Student: What surface does this nanobody cover on its target, a DUF1398 domain-containing protein from Alphaproteobacteria?

Target: MTEEQKAVALACLRGAEDDSIAFPDGVGRLLAAGFERYAIDYARATAFYYLPSGESVELSANRIDAVIGERLDVIALRAAITEAQANGPDYSYARFSMKAMTAGCAGYLVSFSGRRALYWGRTGETHVEHFPD

Starting nanobody: QVQLQESGGGSVQAGGSLKLSCAASGRSISRLVIGWFRQAPGQDREFVATITPGGITYYADSVKGRFTISRDNAKNTGYLQMNSLKPEDTAVYYCAATGLLFGGDDDGYPYWGQGTQVTVSS

Here is the predicted structure of the unmutated complex.
Amino acid sequence: MTEEQKAVALACLRGAEDDSIAFPDGVGRLLAAGFERYAIDYARATAFYYLPSGESVELSANRIDAVIGERLDVIALRAAITEAQANGPDYSYARFSMKAMTAGCAGYLVSFSGRRALYWGRTGETHVEHFPD
Amino acid sequence: QVQLQESGGGSVQAGGSLKLSCAASGRSISRLVIGWFRQAPGQDREFVATITPGGITYYADSVKGRFTISRDNAKNTGYLQMNSLKPEDTAVYYCAATGLLFGGDDDGYPYWGQGTQVTVSS
Repeated sequence: MTEEQKAVALACLRGAEDDSIAFPDGVGRLLAAGFERYAIDYARATAFYYLPSGESVELSANRIDAVIGERLDVIALRAAITEAQANGPDYSYARFSMKAMTAGCAGYLVSFSGRRALYWGRTGETHVEHFPD
Repeated sequence: QVQLQESGGGSVQAGGSLKLSCAASGRSISRLVIGWFRQAPGQDREFVATITPGGITYYADSVKGRFTISRDNAKNTGYLQMNSLKPEDTAVYYCAATGLLFGGDDDGYPYWGQGTQVTVSS
């Protein structure tokens, strides 16, 4: 993995965390740099960015001050996703993350090759959001 | 809240061009993806094109090379330039906006315009 690719991953992570880069633009930059997927682990406050080769980089993410619910509440999780889609004046990545965690989301993976986001909980329960065709 | 209003639709002969506009009001679109969808009578609504806040574009295969999506954040407006139009492009064209790319089909877009008719005669 080149230093340029690592710099793109870091810039996208920090831009998401301070709401300076919209999620769709972060996806576009990661794709252009050759990444195939990335993942967030809330308990570890860590982000992972993967190339198709299997190479990866691990970055420290901001810790979200919320408890991860014991079970995955898909209704509550989808409500948080709906708020992100609306991007209202109170929306932020941190607020989305707090709501997702309270709904039982322990982490998520965004796969560009798979055209989906996978949210997973502490019990192994999952919820998949597919990208529009 | 965002209100979207399409304009620029109409009738044109095959091979012609039209430019659609999507004027937004209520708030800035600077953080939103702008999408264009279309629906022909008796058919499901289909994706046409999207443009991100940062200007990254995606197109349906059926329109690649013929349609160009763009945006002007200062004017709070999105555009769809449609060239080399075919009778198959006849549909109601809808502008939509979202803060997120995924969420499946048109249910990932909370904001929609009322649509503008495009008719391409052979």

Tutor: It spans the target's stretch around Phe23, Pro24 and Asp25, the helix end and loop from Ala84 to Asn87, and the tail around Phe131. Numbering is sequential along each chain, without an antibody scheme. All structures and binding outcomes here are predicted from modelled interfaces, not measured.

Student: Each variant alters the template, the best binder so far. What about glycine 99 to tyrosine, in CDR3?

Tutor: It comes out far behind in the prediction. Gly99 makes a backbone-to-backbone hydrogen bond with target Gln85, while the variant has no reliable placement. The ring may not fit in this setting.

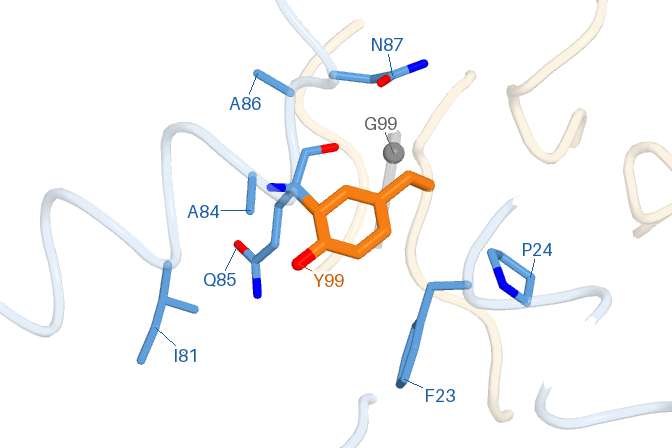
Glycine 99 to tyrosine near target Phe23 and Gln85, with old side chains gray, new ones orange and target residues blue. The close-ups each come from a single predicted structure, whose polar contacts are dashed; a bond that most other predictions lack is treated as absent in the text.

Student: And aspartate 105 to lysine, also in CDR3?

Tutor: That is expected to help, and Lys105 enters the template. Both side chains only graze target Pro132, though binder Leu101 now rests against that proline too. Reversing the charge may suit the acidic tail, but no salt bridge appears.

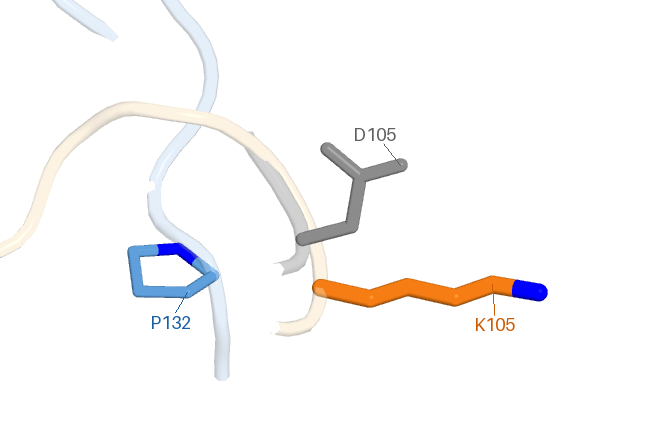
Aspartate 105 to lysine beside target Pro132.

Student: Glycine 55 to alanine in CDR2, with leucine 100 to lysine in CDR3?

Tutor: The pair falls far behind in the prediction, with no dependable pose. Gly55 only brushes target Asp25, whereas Leu100 nestles against target Phe23, Ala84 and Gln85. Burying a charge there could be costly, though the alanine may share the blame.

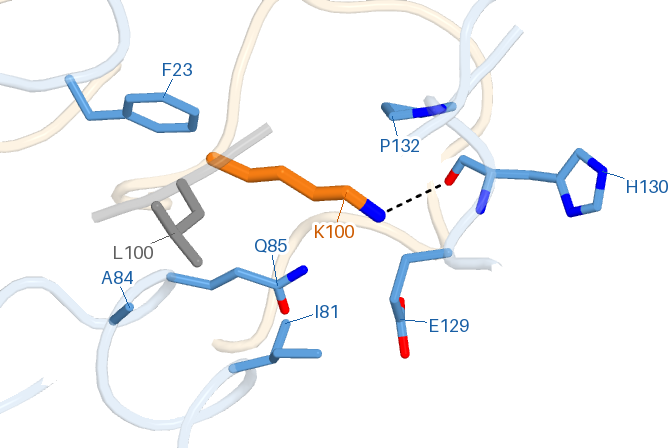
Leucine 100 to lysine near target Phe23, Ala84 and Gln85.

Student: What does proline 53 to lysine do in CDR2?

Tutor: It is expected to hurt badly. Pro53 lies against target Ala22, and with lysine the model cannot settle on a complex. Proline's compact ring may both fit the spot and stiffen the loop.

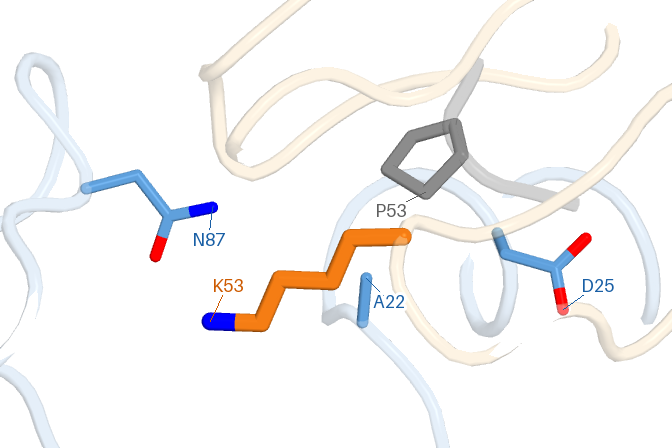
Proline 53 to lysine near target Ala22 and Asp25.

Student: And proline 53 to arginine?

Tutor: Again the prediction puts it far behind, with its position uncertain. Although target Asp25 is nearby, neither long, positive side chain seems to replace proline's fit against target Ala22.

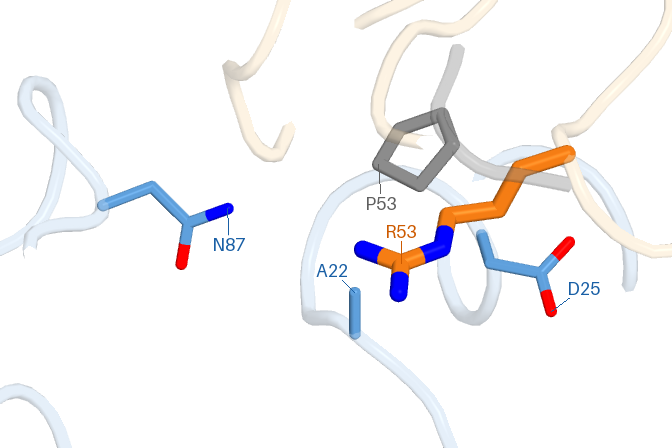
Proline 53 to arginine near target Ala22 and Asp25.

Student: How about glycine 108 to proline, in CDR3?

Tutor: This is expected to hurt greatly. Gly108 hardly reaches target Gln85, so lost contact cannot explain why no convincing complex emerges. Proline may forbid a backbone shape the loop needs.

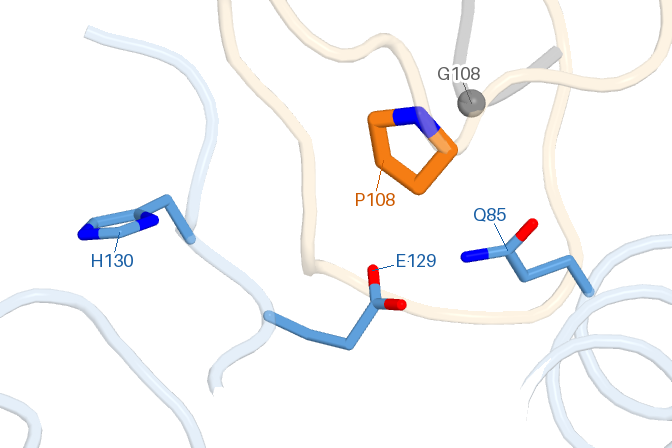
Glycine 108 to proline near target Gln85 and His130.

Student: Glycine 108 to arginine, then?

Tutor: It too lands far behind in the prediction, without a trustworthy pose. Since two such different replacements fare alike, glycine's flexibility may matter more than its faint contact.

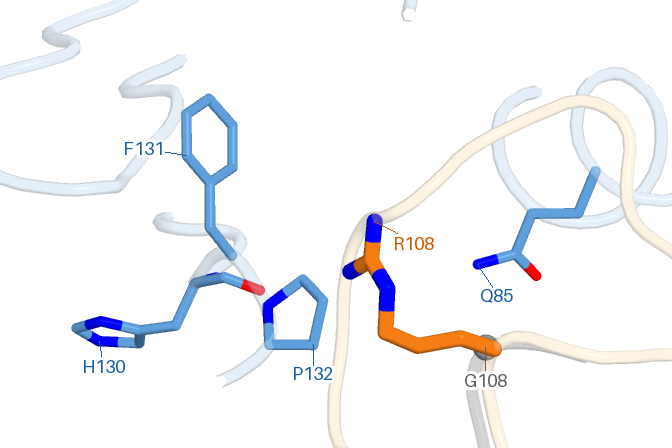
Glycine 108 to arginine near target Gln85 and Pro132.

Student: What of glycine 104 to arginine with proline 110 to glycine, both in CDR3?

Tutor: Together they are expected to hurt severely, and the binder's placement becomes unclear. Gly104 skims target His130 and Pro132, while Pro110 leans on target Gln85. Removing that ring while adding bulk elsewhere could unsettle the loop, but the effects cannot be separated.

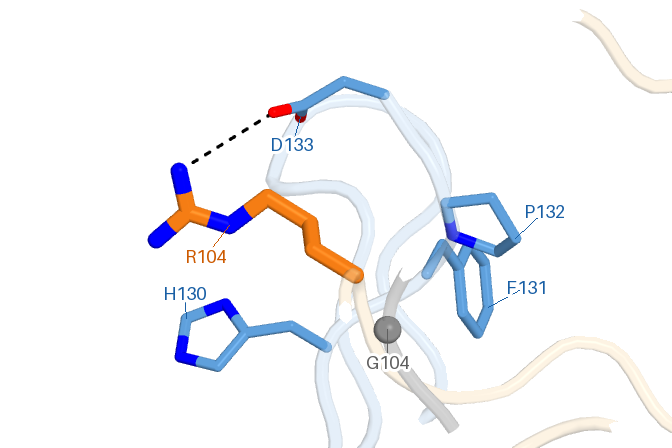
Glycine 104 to arginine near target His130 and Pro132.

Student: Valine 33 to lysine, in CDR1?

Tutor: The prediction leaves it far behind. Val33 makes a nonpolar contact with target Pro24, and the variant finds no credible fit. A proline ring offers lysine's charge no partner, which may be why.

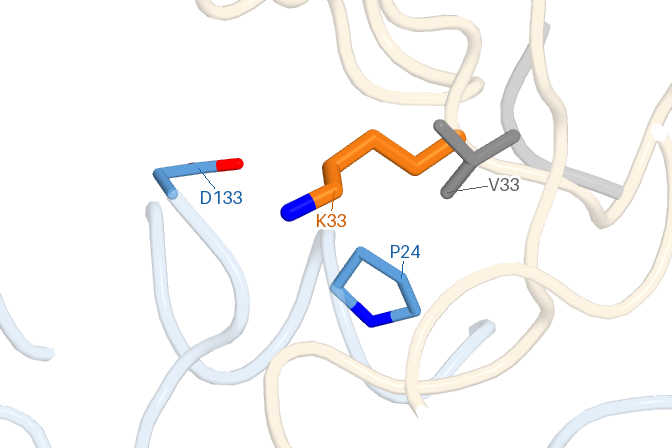
Valine 33 to lysine near target Pro24.

Student: Suppose we combine threonine 52 to glutamate in CDR2, leucine 100 to tyrosine and lysine 105 to proline?

Tutor: That is expected to hurt heavily, and no pose is well supported. Thr52 touches target Pro24 and hydrogen-bonds to target Asp25, which glutamate might repel. Tyrosine could crowd Leu100's niche by target Phe23, and proline could distort CDR3. Any of these might be responsible.

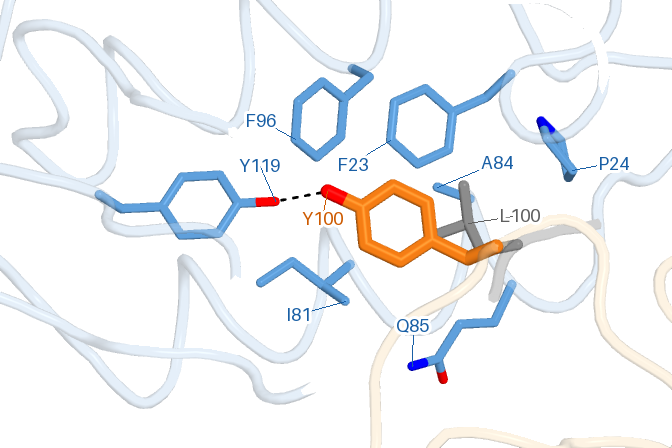
Leucine 100 to tyrosine near target Phe23, Ala84 and Gln85.

Student: Leucine 101 to tryptophan with proline 110 to tyrosine?

Tutor: This variant comes out ahead in the prediction, and both substitutions join the template. Trp101 keeps leucine's contacts with target Pro24 and Pro132 and adds Phe23 and Val27. Tyr110 extends proline's contact with target Gln85 to Thr82 and Ala86. Binder Ile56 also picks up target Asp25. The broad rings plausibly cover more nonpolar surface, though neither earns the credit alone.

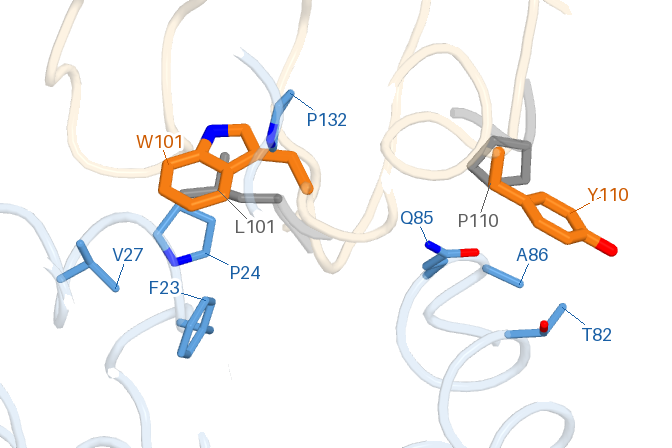
Leucine 101 to tryptophan and proline 110 to tyrosine, with target Phe23, Val27, Thr82 and Ala86.

Student: What about threonine 52 to leucine, glycine 99 to tyrosine and phenylalanine 102 to tyrosine in CDR3?

Tutor: The combination is expected to help and becomes the template. The pose shifts. Tyr99 keeps a backbone hydrogen bond to target Gln85, gains a bond to the backbone of target Phe23, and fits among target Ala22, Phe23, Pro24, Gln85, Asn87 and Tyr91. Tyr102 retains target Phe23 and Phe131, trades Ala117 and Glu129 for Val110, and moves its backbone hydrogen bond from Gln85 to Arg115.

Leu52 gives up threonine's bond to target Asp25 and only grazes the surface. Binder Arg31 and Pro53 gain contacts, while binder Ile56 loses its own and Thr98 loses its bond to the backbone of target Gln85. Tyr99 alone fares poorly in the starting design, so its value apparently depends on the other substitutions, earlier ones possibly included.

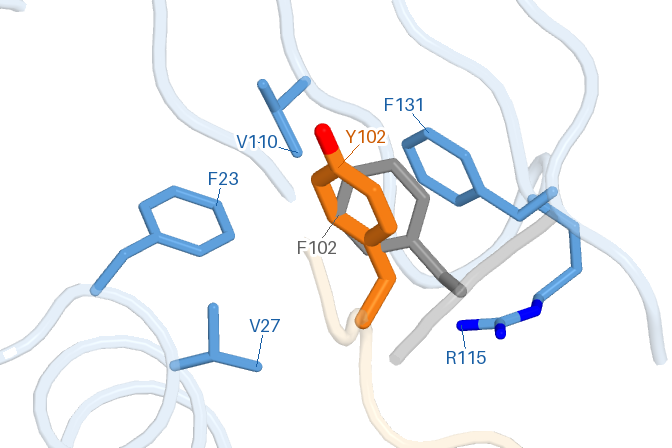
Phenylalanine 102 to tyrosine near target Phe23, Val110, Arg115 and Phe131, with the old binder laid onto the new pose.

Student: Glycine 103 to threonine with glycine 104 to aspartate, in CDR3?

Tutor: They come out far behind in the prediction, with no secure placement. Both glycines brush target Arg115, and Gly103 also skims target Val27 and Leu31. These light contacts explain little, but the turn may need glycine's freedom.

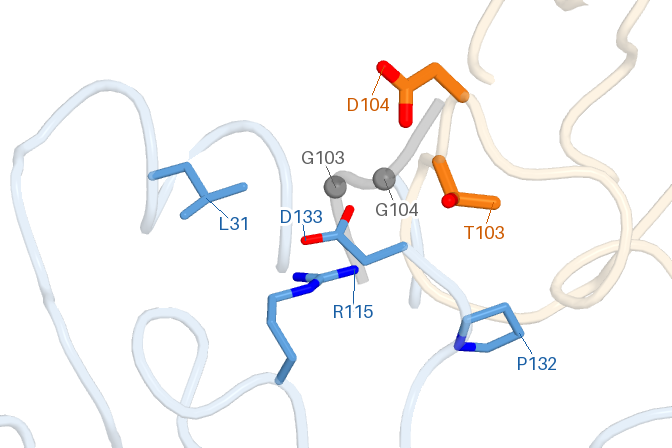
Glycine 103 to threonine and glycine 104 to aspartate, overlaid on the template's pose near target Leu31 and Arg115.

Student: Aspartate 106 to tyrosine with tyrosine 110 to glycine, both in CDR3?

Tutor: Expect these to hurt a great deal, as the modelled complex becomes unreliable. Asp106 sits against target Pro132 and Asp133, and Tyr110 covers target Gln85 and Ala86. Glycine strips away that cover, although the new ring at 106 could also interfere.

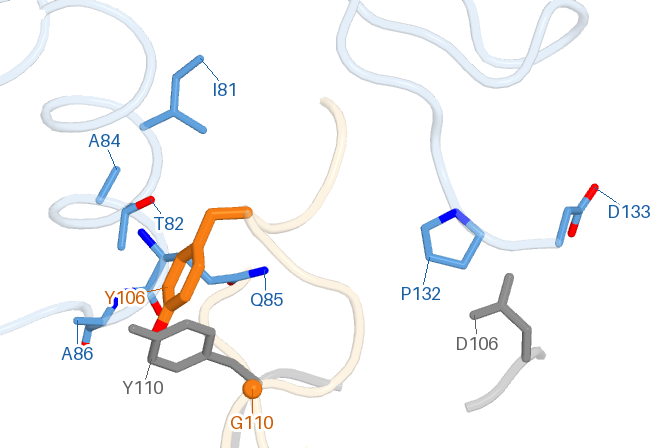
Aspartate 106 to tyrosine and tyrosine 110 to glycine, overlaid on the template's pose near target Gln85, Ala86, Pro132 and Asp133.

Student: And glycine 104 to asparagine, glycine 108 to phenylalanine and tyrosine 111 to tryptophan, all in CDR3?

Tutor: In the prediction, this variant ends up far behind. Phe108 turns glycine's faint touch on target Pro132 into real packing, but Asn104 and Trp111 hold no lasting contact. Gone are Tyr111's packing and hydrogen bond at target Ala86, Tyr102's bond to target Arg115 and Asp106's contact with target Pro132. Those losses seem to outweigh the gain.

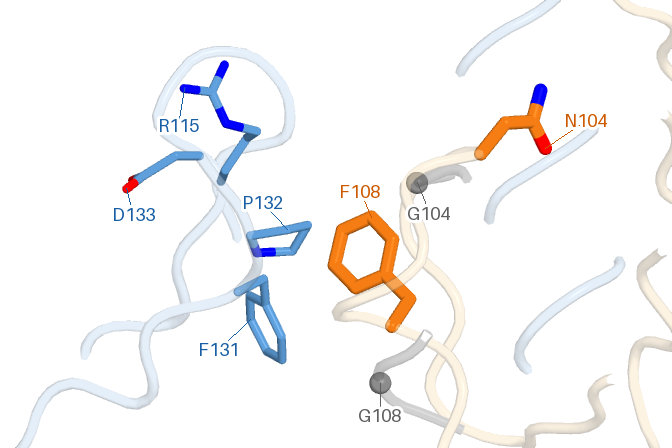
Glycine 108 to phenylalanine and glycine 104 to asparagine, near target Arg115 and Pro132.

Student: Which design is best overall?

Tutor: The template carrying Leu52, Tyr99, Trp101, Tyr102, Lys105 and Tyr110. It comes out far ahead of the start in the prediction, with a confidently modelled interface.

Its sequence: QVQLQESGGGSVQAGGSLKLSCAASGRSISRLVIGWFRQAPGQDREFVATILPGGITYYADSVKGRFTISRDNAKNTGYLQMNSLKPEDTAVYYCAATYLWYGGKDDGYYYWGQGTQVTVSS

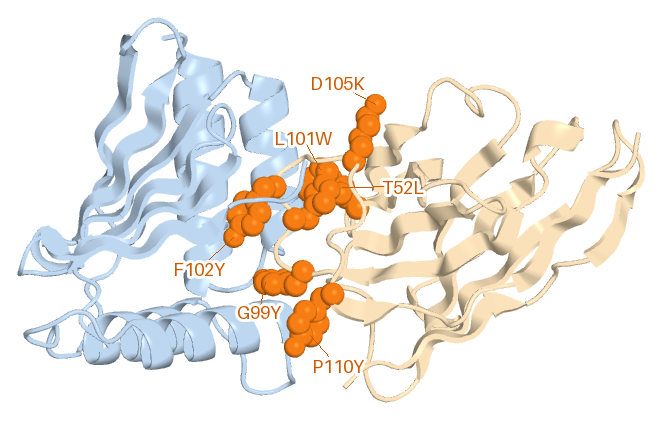
The final complex, with the target pale blue, the binder pale orange and side chains that differ from the start as orange spheres.

Student: So what does this target want from a binder?

Tutor: The predictions favor an aromatic and nonpolar CDR3 core. Binder Tyr99, Leu100, Trp101 and Tyr102 surround target Phe23 and Pro24, with Tyr99 favored only alongside other substitutions. Binder Tyr110 and Tyr111 cover target Gln85 and Ala86, while compact Val33 and Pro53 meet target Pro24 and Ala22. Hydrogen bonds secure the patch, from binder Arg27 to the backbone of target Ala86 and Asn87, from binder Gly54 to target Asp25, and from binder positions 98 to 100 to target Gln85.

At the binder's edge, they prefer lysine to aspartate at 105. They disfavor long, positive side chains at 33 and 53, and replacing Gly108. On the weaker evidence of combined substitutions, they also favor keeping Leu100, Gly103, Gly104 and Tyr111, and avoiding glycine at 110.